Mutating an antibody against a bacterial HMA domain-containing protein

Target sequence: MTLLSVPDMSCGHCKASVTQALSALPGTATISVDLTTRQVEVAGTAAEETILAALNEIGFPAHVIAAK

Starting antibody Fv, numbered sequentially along each chain: VH: QVQLVESGGNVVQPGRSLRLSCTASGFTFSDYHMHWVRQAPDKGLEWVAIIMRNKNVKFYADSVKGRFTISRDNSKDTLYLQMNSLRAEDTAVYYCAKEGYEPGSGGTFEVWGQGTTVTVSS VL: DIQMTQSPSTLSASVGDRVTITCRASQSVSINLAWYQQKPGKAPKLLIYKASSLQSGVPSRFSGSGSGTEFTLTISGLQPDDFATYYCQQIEDDITFGQGTKVEIK

Computed backbone of the complex, before any changes:
């Protein structure tokens, strides 16, 4: 499980774009988006580097704030 | 003092194009997502488009997708709306709006311009 | 697409009254809701964001409450400056506004 900060995510369109990009990655299970905190939680086996690269590519640079 | 000033509204025939501008002052323009919101005569508010501070990321309302293009020039602190293939239902006051920066205020409009009027009629 | 419905459409009130405006969402918007005031010929003004957080510079007689599908804007002790149209806005899946509530002098 990886918790990310995504500071440019501000509304439902951003949430949809982020969710779509992460859902396309192999090994992602559950994606939870919180627009108030601008945070995303990703369950599954996708590597942190792969998650970060996918978000950067769609224009939502992120950083990891917690991982298990 | 934070200020947004729209310009470029006009009376045009259906099918024509028009470009709106919004000049910003009193804040670091390049740090904020910017929006267009419109209001038809005696009607409510309709969100039109957003351009993120990352100017490659844009979203549009379904009613304008494919016809309108939002853009920004951060060197001029200016937001634009290119409106092509205008229709009668595009008749409205067009506002530019600055998104809030407070936690939980994303997608809200803390500063608005006074609006510019677009009338599309034959 | 989440639809926002405000009630009442028009409300008549006197200076000093407590006024309550309701906004209902067709599905949950969590707390991702804002309130705006608009006077004739003027741009809207943000009053409340995150359902209940008061925007800087807005008088404390304005308050917001609710979560999920039902939200209220309350004006305690209505002032002459408060006769206006009020809109709610949801940001949960896209950006949509309620149809507005006009507060008129009785």
């Amino acid at each position: 499980m990886t918790l990310l900060s995504v500071p440019d995510m501000s509304c439902g369109h951003c949430k949809a774009s982020v969710t779509q990009a992460l859902s396309a990655l192999p090994g992602t299970a559950t994606i939870s988006v919180d627009l108030t905190t601008r945070q995303v939680e990703v369950a599954g086996t996708a590597a942190e580097e792969t998650i970060l690269a996918a978000l950067n590519e769609i224009g939502f640079p992120a950083h990891v704030i917690a991982a298990k | 003092q934070v200020q947004l000033v729209e310009s470029g509204g006009n009376v045009v025939q259906p099918g024509r194009s028009l470009r709106l501008s919004c000049t910003a002052s009193g804040f670091t323009f390049s740090d904020y997502h910017m929006h267009w919101v419109r209001q038809a005569p005696d009607k409510g508010l309709e969100w039109v488009a957003i351009i993120m501070r990352n100017k490659n990321v844009k979203f549009y309302a379904d009613s304008v997708k494919g016809r309108f293009t939002i853009s920004r020039d951060n060197s001029k602190d200016t937001l634009y709306l290119q409106m092509n293939s205008l229709r009668a239902e595009d008749t409205a006051v067009y506002y530019c709006a600055k998104e809030g920066y407070e936690p939980g205020s994303g997608g809200t409009f803390e500063v608005w311009g006074q609006g510019t009027t677009v009338t599309v009629s034959s | 697409d989440i639809q926002m419905t405000q009630s009442p459409s028009t409300l008549s009130a006197s200076v000093g009254d407590r006024v309550t405006i309701t906004c209902r969402a067709s599905q949950s918007v969590s707390i991702n809701l804002a309130w705006y005031q608009q006077k004739p010929g003027k741009a809207p003004k943000l009053l409340i964001y995150k359902a209940s957080s008061l925007q800087s510079g807005v008088p404390s007689r304005f308050s917001g409450s609710g979560s999920g599908t039902e939200f209220t804007l309350t004006i305690s002790g209505l002032q002459p400056d408060d006769f206006a149209t009020y809109y709610c806005q949801q940001i949960e899946d896209d950006i949509t506004f309620g149809q507005g509530t006009k507060v008129e002098i009785k």

All structures and binding effects here are computer predictions, not measurements.

1. Q: What does heavy-chain E102A+G107H with light-chain K50S do? E102 has no steady contact, while G107 grazes target S10 and K50 grazes target T36. A: Computed binding goes down sharply. H107 hydrogen-bonds to target S10 and rests against S10 and C11, but light-chain I91 loses its backbone bond to target G12. The added bulk may displace the neighbouring loop. The start remains the working design.

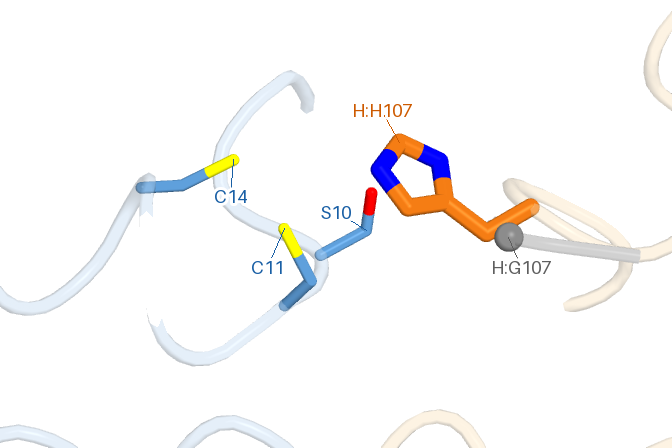
Heavy-chain G107H near target S10, C11 and C14, with the old binder overlaid on the new pose (old side chain gray, new orange, target blue). Dashes in these pictures mark polar contacts in a single prediction; the discussion ignores those that don't recur across predictions.

2. Q: How about heavy-chain M52L+N54H with light-chain D93G? M52 lies against target C14 and F60, N54 bonds to target G59's backbone, and D93 brushes target G12 and H13. A: Computed binding goes up, making this the working design. L52 keeps target F60, H54 meets target G59 and P61 and hydrogen-bonds to D8, and G93 forms a backbone bond with target G12. A closer fit is plausible, though no single mutation can be credited.

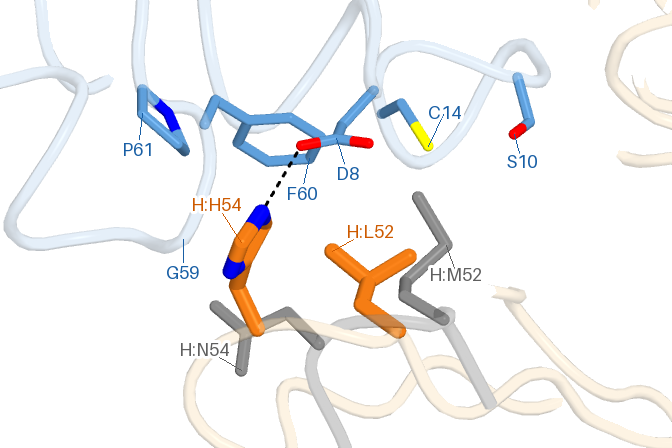
Heavy-chain M52L+N54H near target D8, C14, G59, F60 and P61.

3. Q: What follows from heavy-chain E102G with light-chain D94S? E102 grazes target R38, and D94 touches and hydrogen-bonds to target H13. A: Computed binding goes up, and both mutations are kept. The new residues make the same contacts as the old, so contacts do not explain the gain. Shedding negative charge may help.

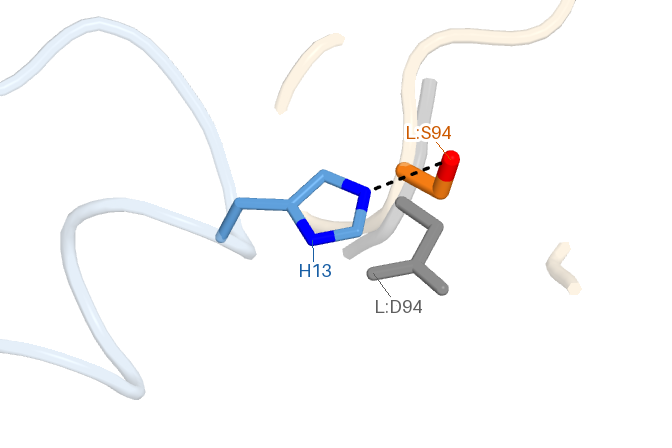
Light-chain D94S beside target H13.

4. Q: How does heavy-chain F59Y+G104D fare? F59 rests against target H13, C14 and S17, while G104 skims target R38. A: This becomes the working design, as computed binding goes up. Y59 stays against target H13 and C14 and hydrogen-bonds to S17, whereas D104 has no steady contact. Tyrosine's hydroxyl plausibly suits this polar spot, though its effect is not isolated.

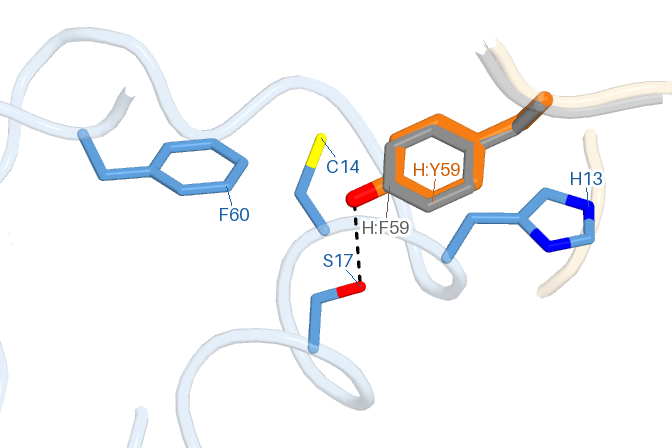
Heavy-chain F59Y near target H13, C14, S17 and F60.

5. Q: What happens with light-chain I91Y+S94D? I91 touches target C11 and shares a backbone bond with G12; S94 touches and hydrogen-bonds to target H13. A: Computed binding goes down steeply, so neither is kept. D94 still holds target H13, but Y91 only brushes the surface. Its ring may be too large here, and the restored charge at 94 may add a cost.

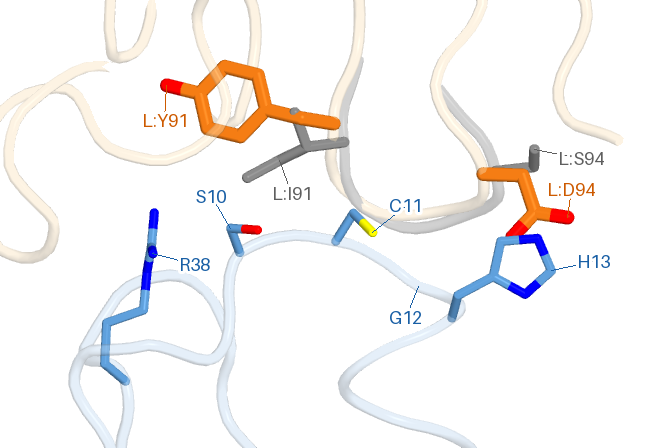
Light-chain I91Y+S94D near target C11, G12 and H13.

6. Q: What about heavy-chain L52R+R53L? L52 sits against target C14 and F60, and R53 forms a salt bridge with target D8. A: Computed binding goes far down, and the candidate is dropped. R52 hydrogen-bonds to target S10 and D8's backbone but leaves C14, while L53 scarcely reaches target D8. The new bonds probably cannot replace the charge pair and nonpolar fit.

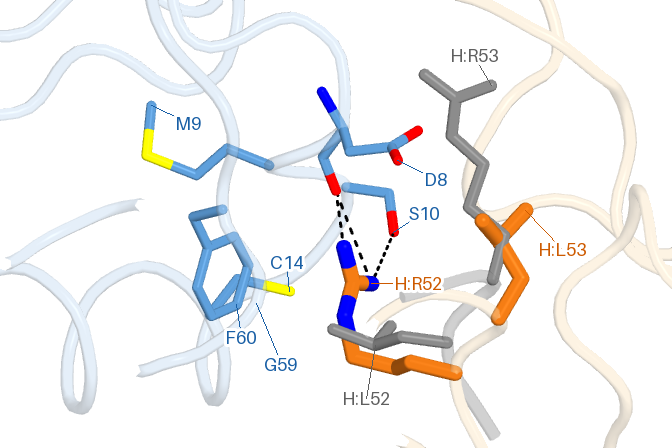
Heavy-chain L52R+R53L near target D8, S10, C14 and F60.

7. Q: What does light-chain S94A+I95G do? S94 hydrogen-bonds to target H13, and I95 lies against target C11. A: The pair sends computed binding sharply down and is discarded. A94 only grazes target H13, G95 has no steady contact, and light-chain I91 loses its hold on target C11 and G12. Trimming these side chains likely loosens the loop.

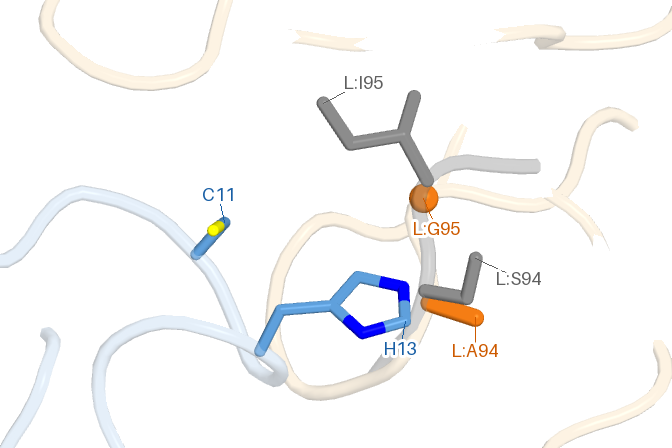
Light-chain S94A+I95G beside target C11 and H13.

8. Q: How does heavy-chain Y59T+G102W+P103W fare? Y59 engages target H13, C14 and S17, G102 skims target P7 and R38, and P103 touches target T37. A: Computed binding goes down heavily, so the working design stands. W102 gains contact with target P7 and a backbone bond to R38, but T59 retains only target H13 and W103 has no steady partner. Those losses may outweigh the gains.

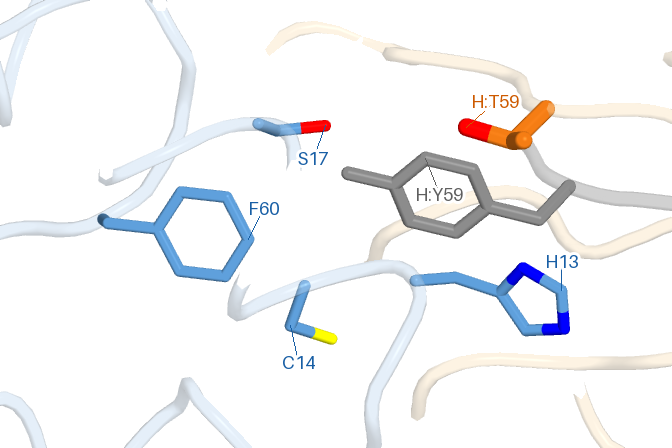
Heavy-chain Y59T near target H13, C14 and S17.

9. Q: What comes of heavy-chain L52F+Y59F? L52 touches target C14 and F60; Y59 touches target H13 and C14 and bonds to S17. A: Neither is retained, because computed binding goes far down. F52 adds contact with target D8, F59 keeps only target H13, and heavy-chain E99 loses its bond to target S10. Crowding at 52 and the missing hydroxyl could both contribute.

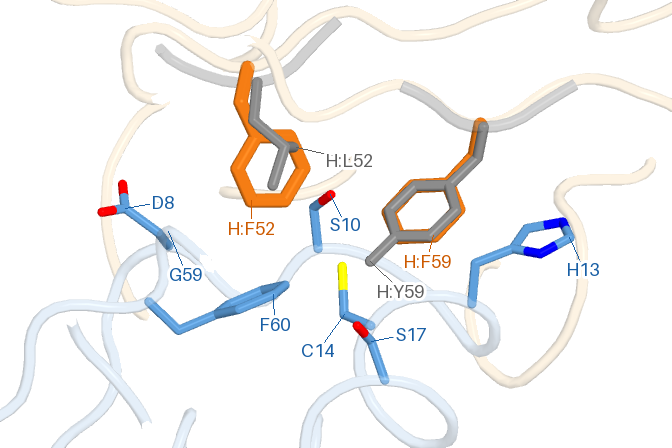
Heavy-chain L52F+Y59F near target D8, H13, C14, S17 and F60.

10. Q: What about heavy-chain Y59R+G102E with light-chain N32L? Y59 meets target H13, C14 and S17, G102 brushes target P7 and R38, and N32 hydrogen-bonds to target T36. A: Computed binding goes down steeply, and the candidate is set aside. R59 keeps only target H13, and L32 meets target L35 instead. E102 forms a salt bridge with target R38 but sits near negatively charged D8. Lost hydrogen bonds and repulsion may outweigh that bridge.

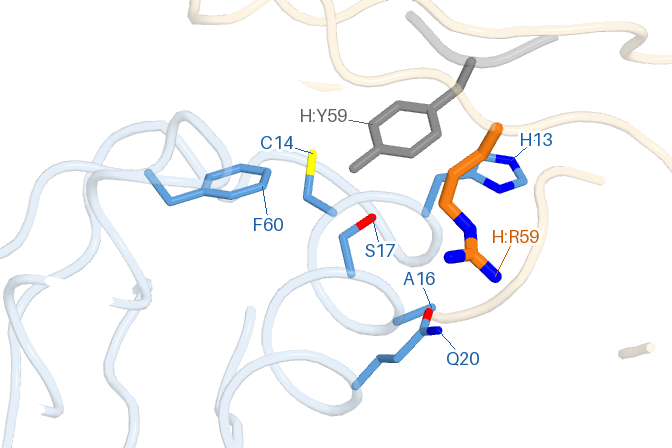
Heavy-chain Y59R near target H13, C14, S17 and Q20.

11. Q: What happens with heavy-chain Y59S+G107P and light-chain G93H? Y59 contacts target H13, C14 and S17, G107 grazes target S10 and R38, and G93 bonds to target G12's backbone. A: Together they take computed binding far down and are dropped. S59 holds only target H13, P107 still just grazes, and H93 loses the backbone bond. Removing the ring or replacing flexible glycines could be responsible.

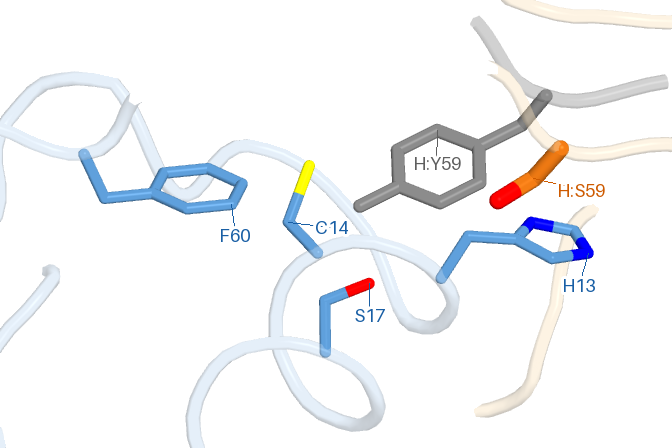
Heavy-chain Y59S near target H13, C14 and S17.

12. Q: How about heavy-chain L52F+V57K? L52 rests against target C14 and F60, while V57 skims target I58 and G59. A: Computed binding goes down sharply, leaving the working design unchanged. F52 keeps the same partners and K57 makes only glancing contacts, so the contacts offer little explanation. Both L52F candidates fare poorly, hinting that the ring fits badly.

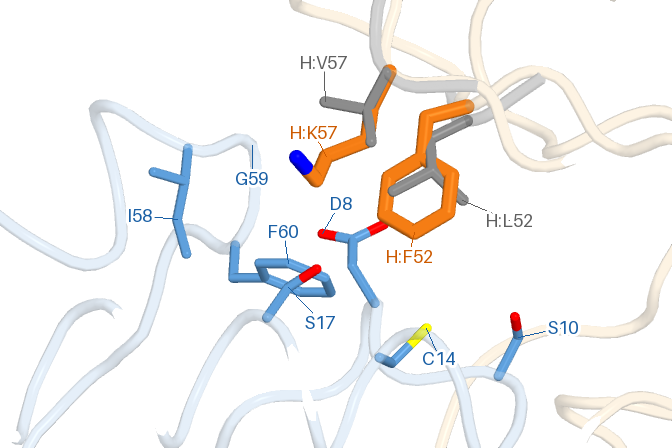
Heavy-chain L52F+V57K near target C14, S17, I58 and F60.

13. Q: What does heavy-chain E99Y with light-chain G93L do? E99 hydrogen-bonds to target S10, and G93 to target G12's backbone. A: Computed binding goes down by a wide margin, and neither is kept. Y99 rests against target S10 and bonds to its backbone, while L93 merely brushes target G12. Either larger side chain may hinder a close approach.

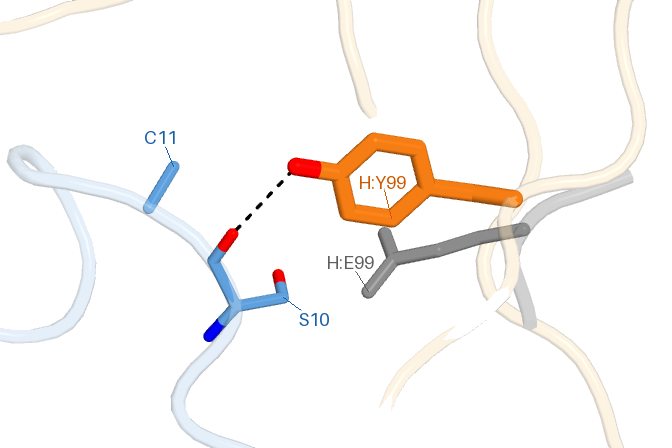
Heavy-chain E99Y beside target S10 and C11.

14. Q: What follows from heavy-chain T108A with light-chain G93S? T108 has no steady contact, and G93 shares a backbone bond with target G12. A: Computed binding stays about level, and the working design stands. A108 also lacks a steady partner, and S93 only grazes target G12. That bond therefore seems dispensable, and small size at 93 may matter more.

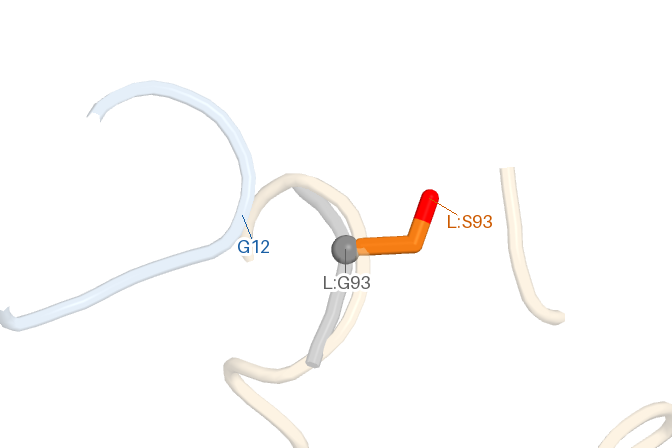
Light-chain G93S beside target G12.

15. Q: How does heavy-chain V57A with light-chain S94G fare? V57 brushes target I58 and G59; S94 touches and hydrogen-bonds to target H13. A: The candidate is dropped, with computed binding going far down. A57 skims target I58, G94 loses the bond to target H13, and light-chain G93 loses its bond to target G12. As with S94A, removing the hydroxyl may unsettle the loop.

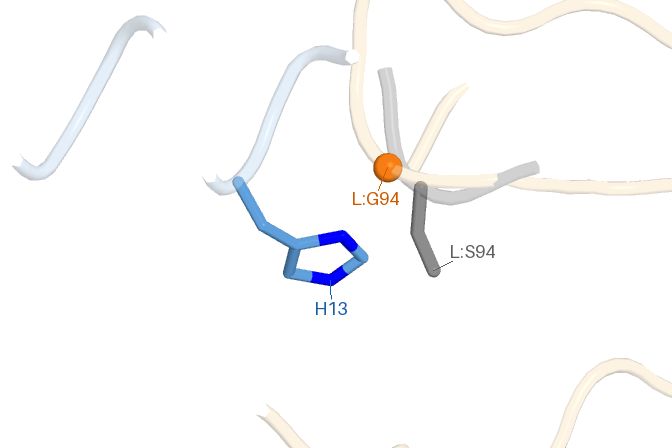
Light-chain S94G beside target H13.

The best design is candidate 4, carrying heavy-chain M52L+N54H+F59Y+E102G+G104D and light-chain D93G+D94S. Its computed binding is far above the start's, and its interface is confidently predicted.

Final sequence: VH: QVQLVESGGNVVQPGRSLRLSCTASGFTFSDYHMHWVRQAPDKGLEWVAIILRHKNVKYYADSVKGRFTISRDNSKDTLYLQMNSLRAEDTAVYYCAKEGYGPDSGGTFEVWGQGTTVTVSS VL: DIQMTQSPSTLSASVGDRVTITCRASQSVSINLAWYQQKPGKAPKLLIYKASSLQSGVPSRFSGSGSGTEFTLTISGLQPDDFATYYCQQIEGSITFGQGTKVEIK

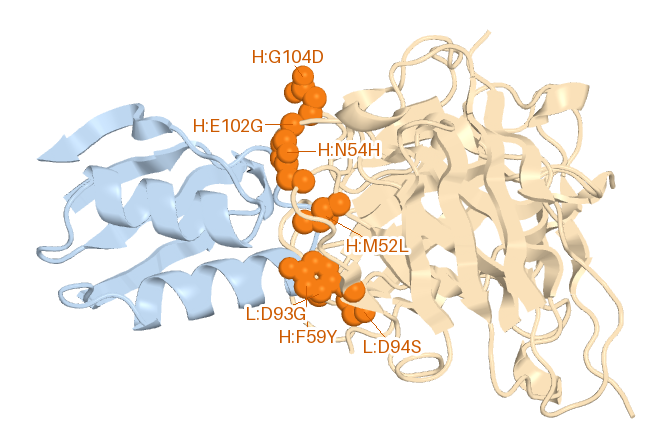
The final complex, with the target pale blue, the binder pale orange and side chains that differ from the start as orange spheres.

On the light chain, the predictions favor a close fit around target C11, G12 and H13: branched nonpolar I91 and I95, a small residue at 93, and a neutral hydrogen-bonding serine at 94. Nearby, E92 pairs with target K15, while N32 and K50 bond to target T36.

On the heavy chain, they favor leucine at 52 against target C14 and F60, histidine at 54 against target G59 and P61, and tyrosine at 59 spanning target H13, C14 and S17. Positive R53 complements target D8, and E99 bonds to target S10.

Because mutations come in groups, individual roles remain inferences. The predictions argue against phenylalanine or arginine at heavy-chain 52, losing the ring at heavy-chain 59, replacing heavy-chain G107 with histidine or proline, adding much bulk at light-chain 91 or 93, and trimming light-chain S94 or I95.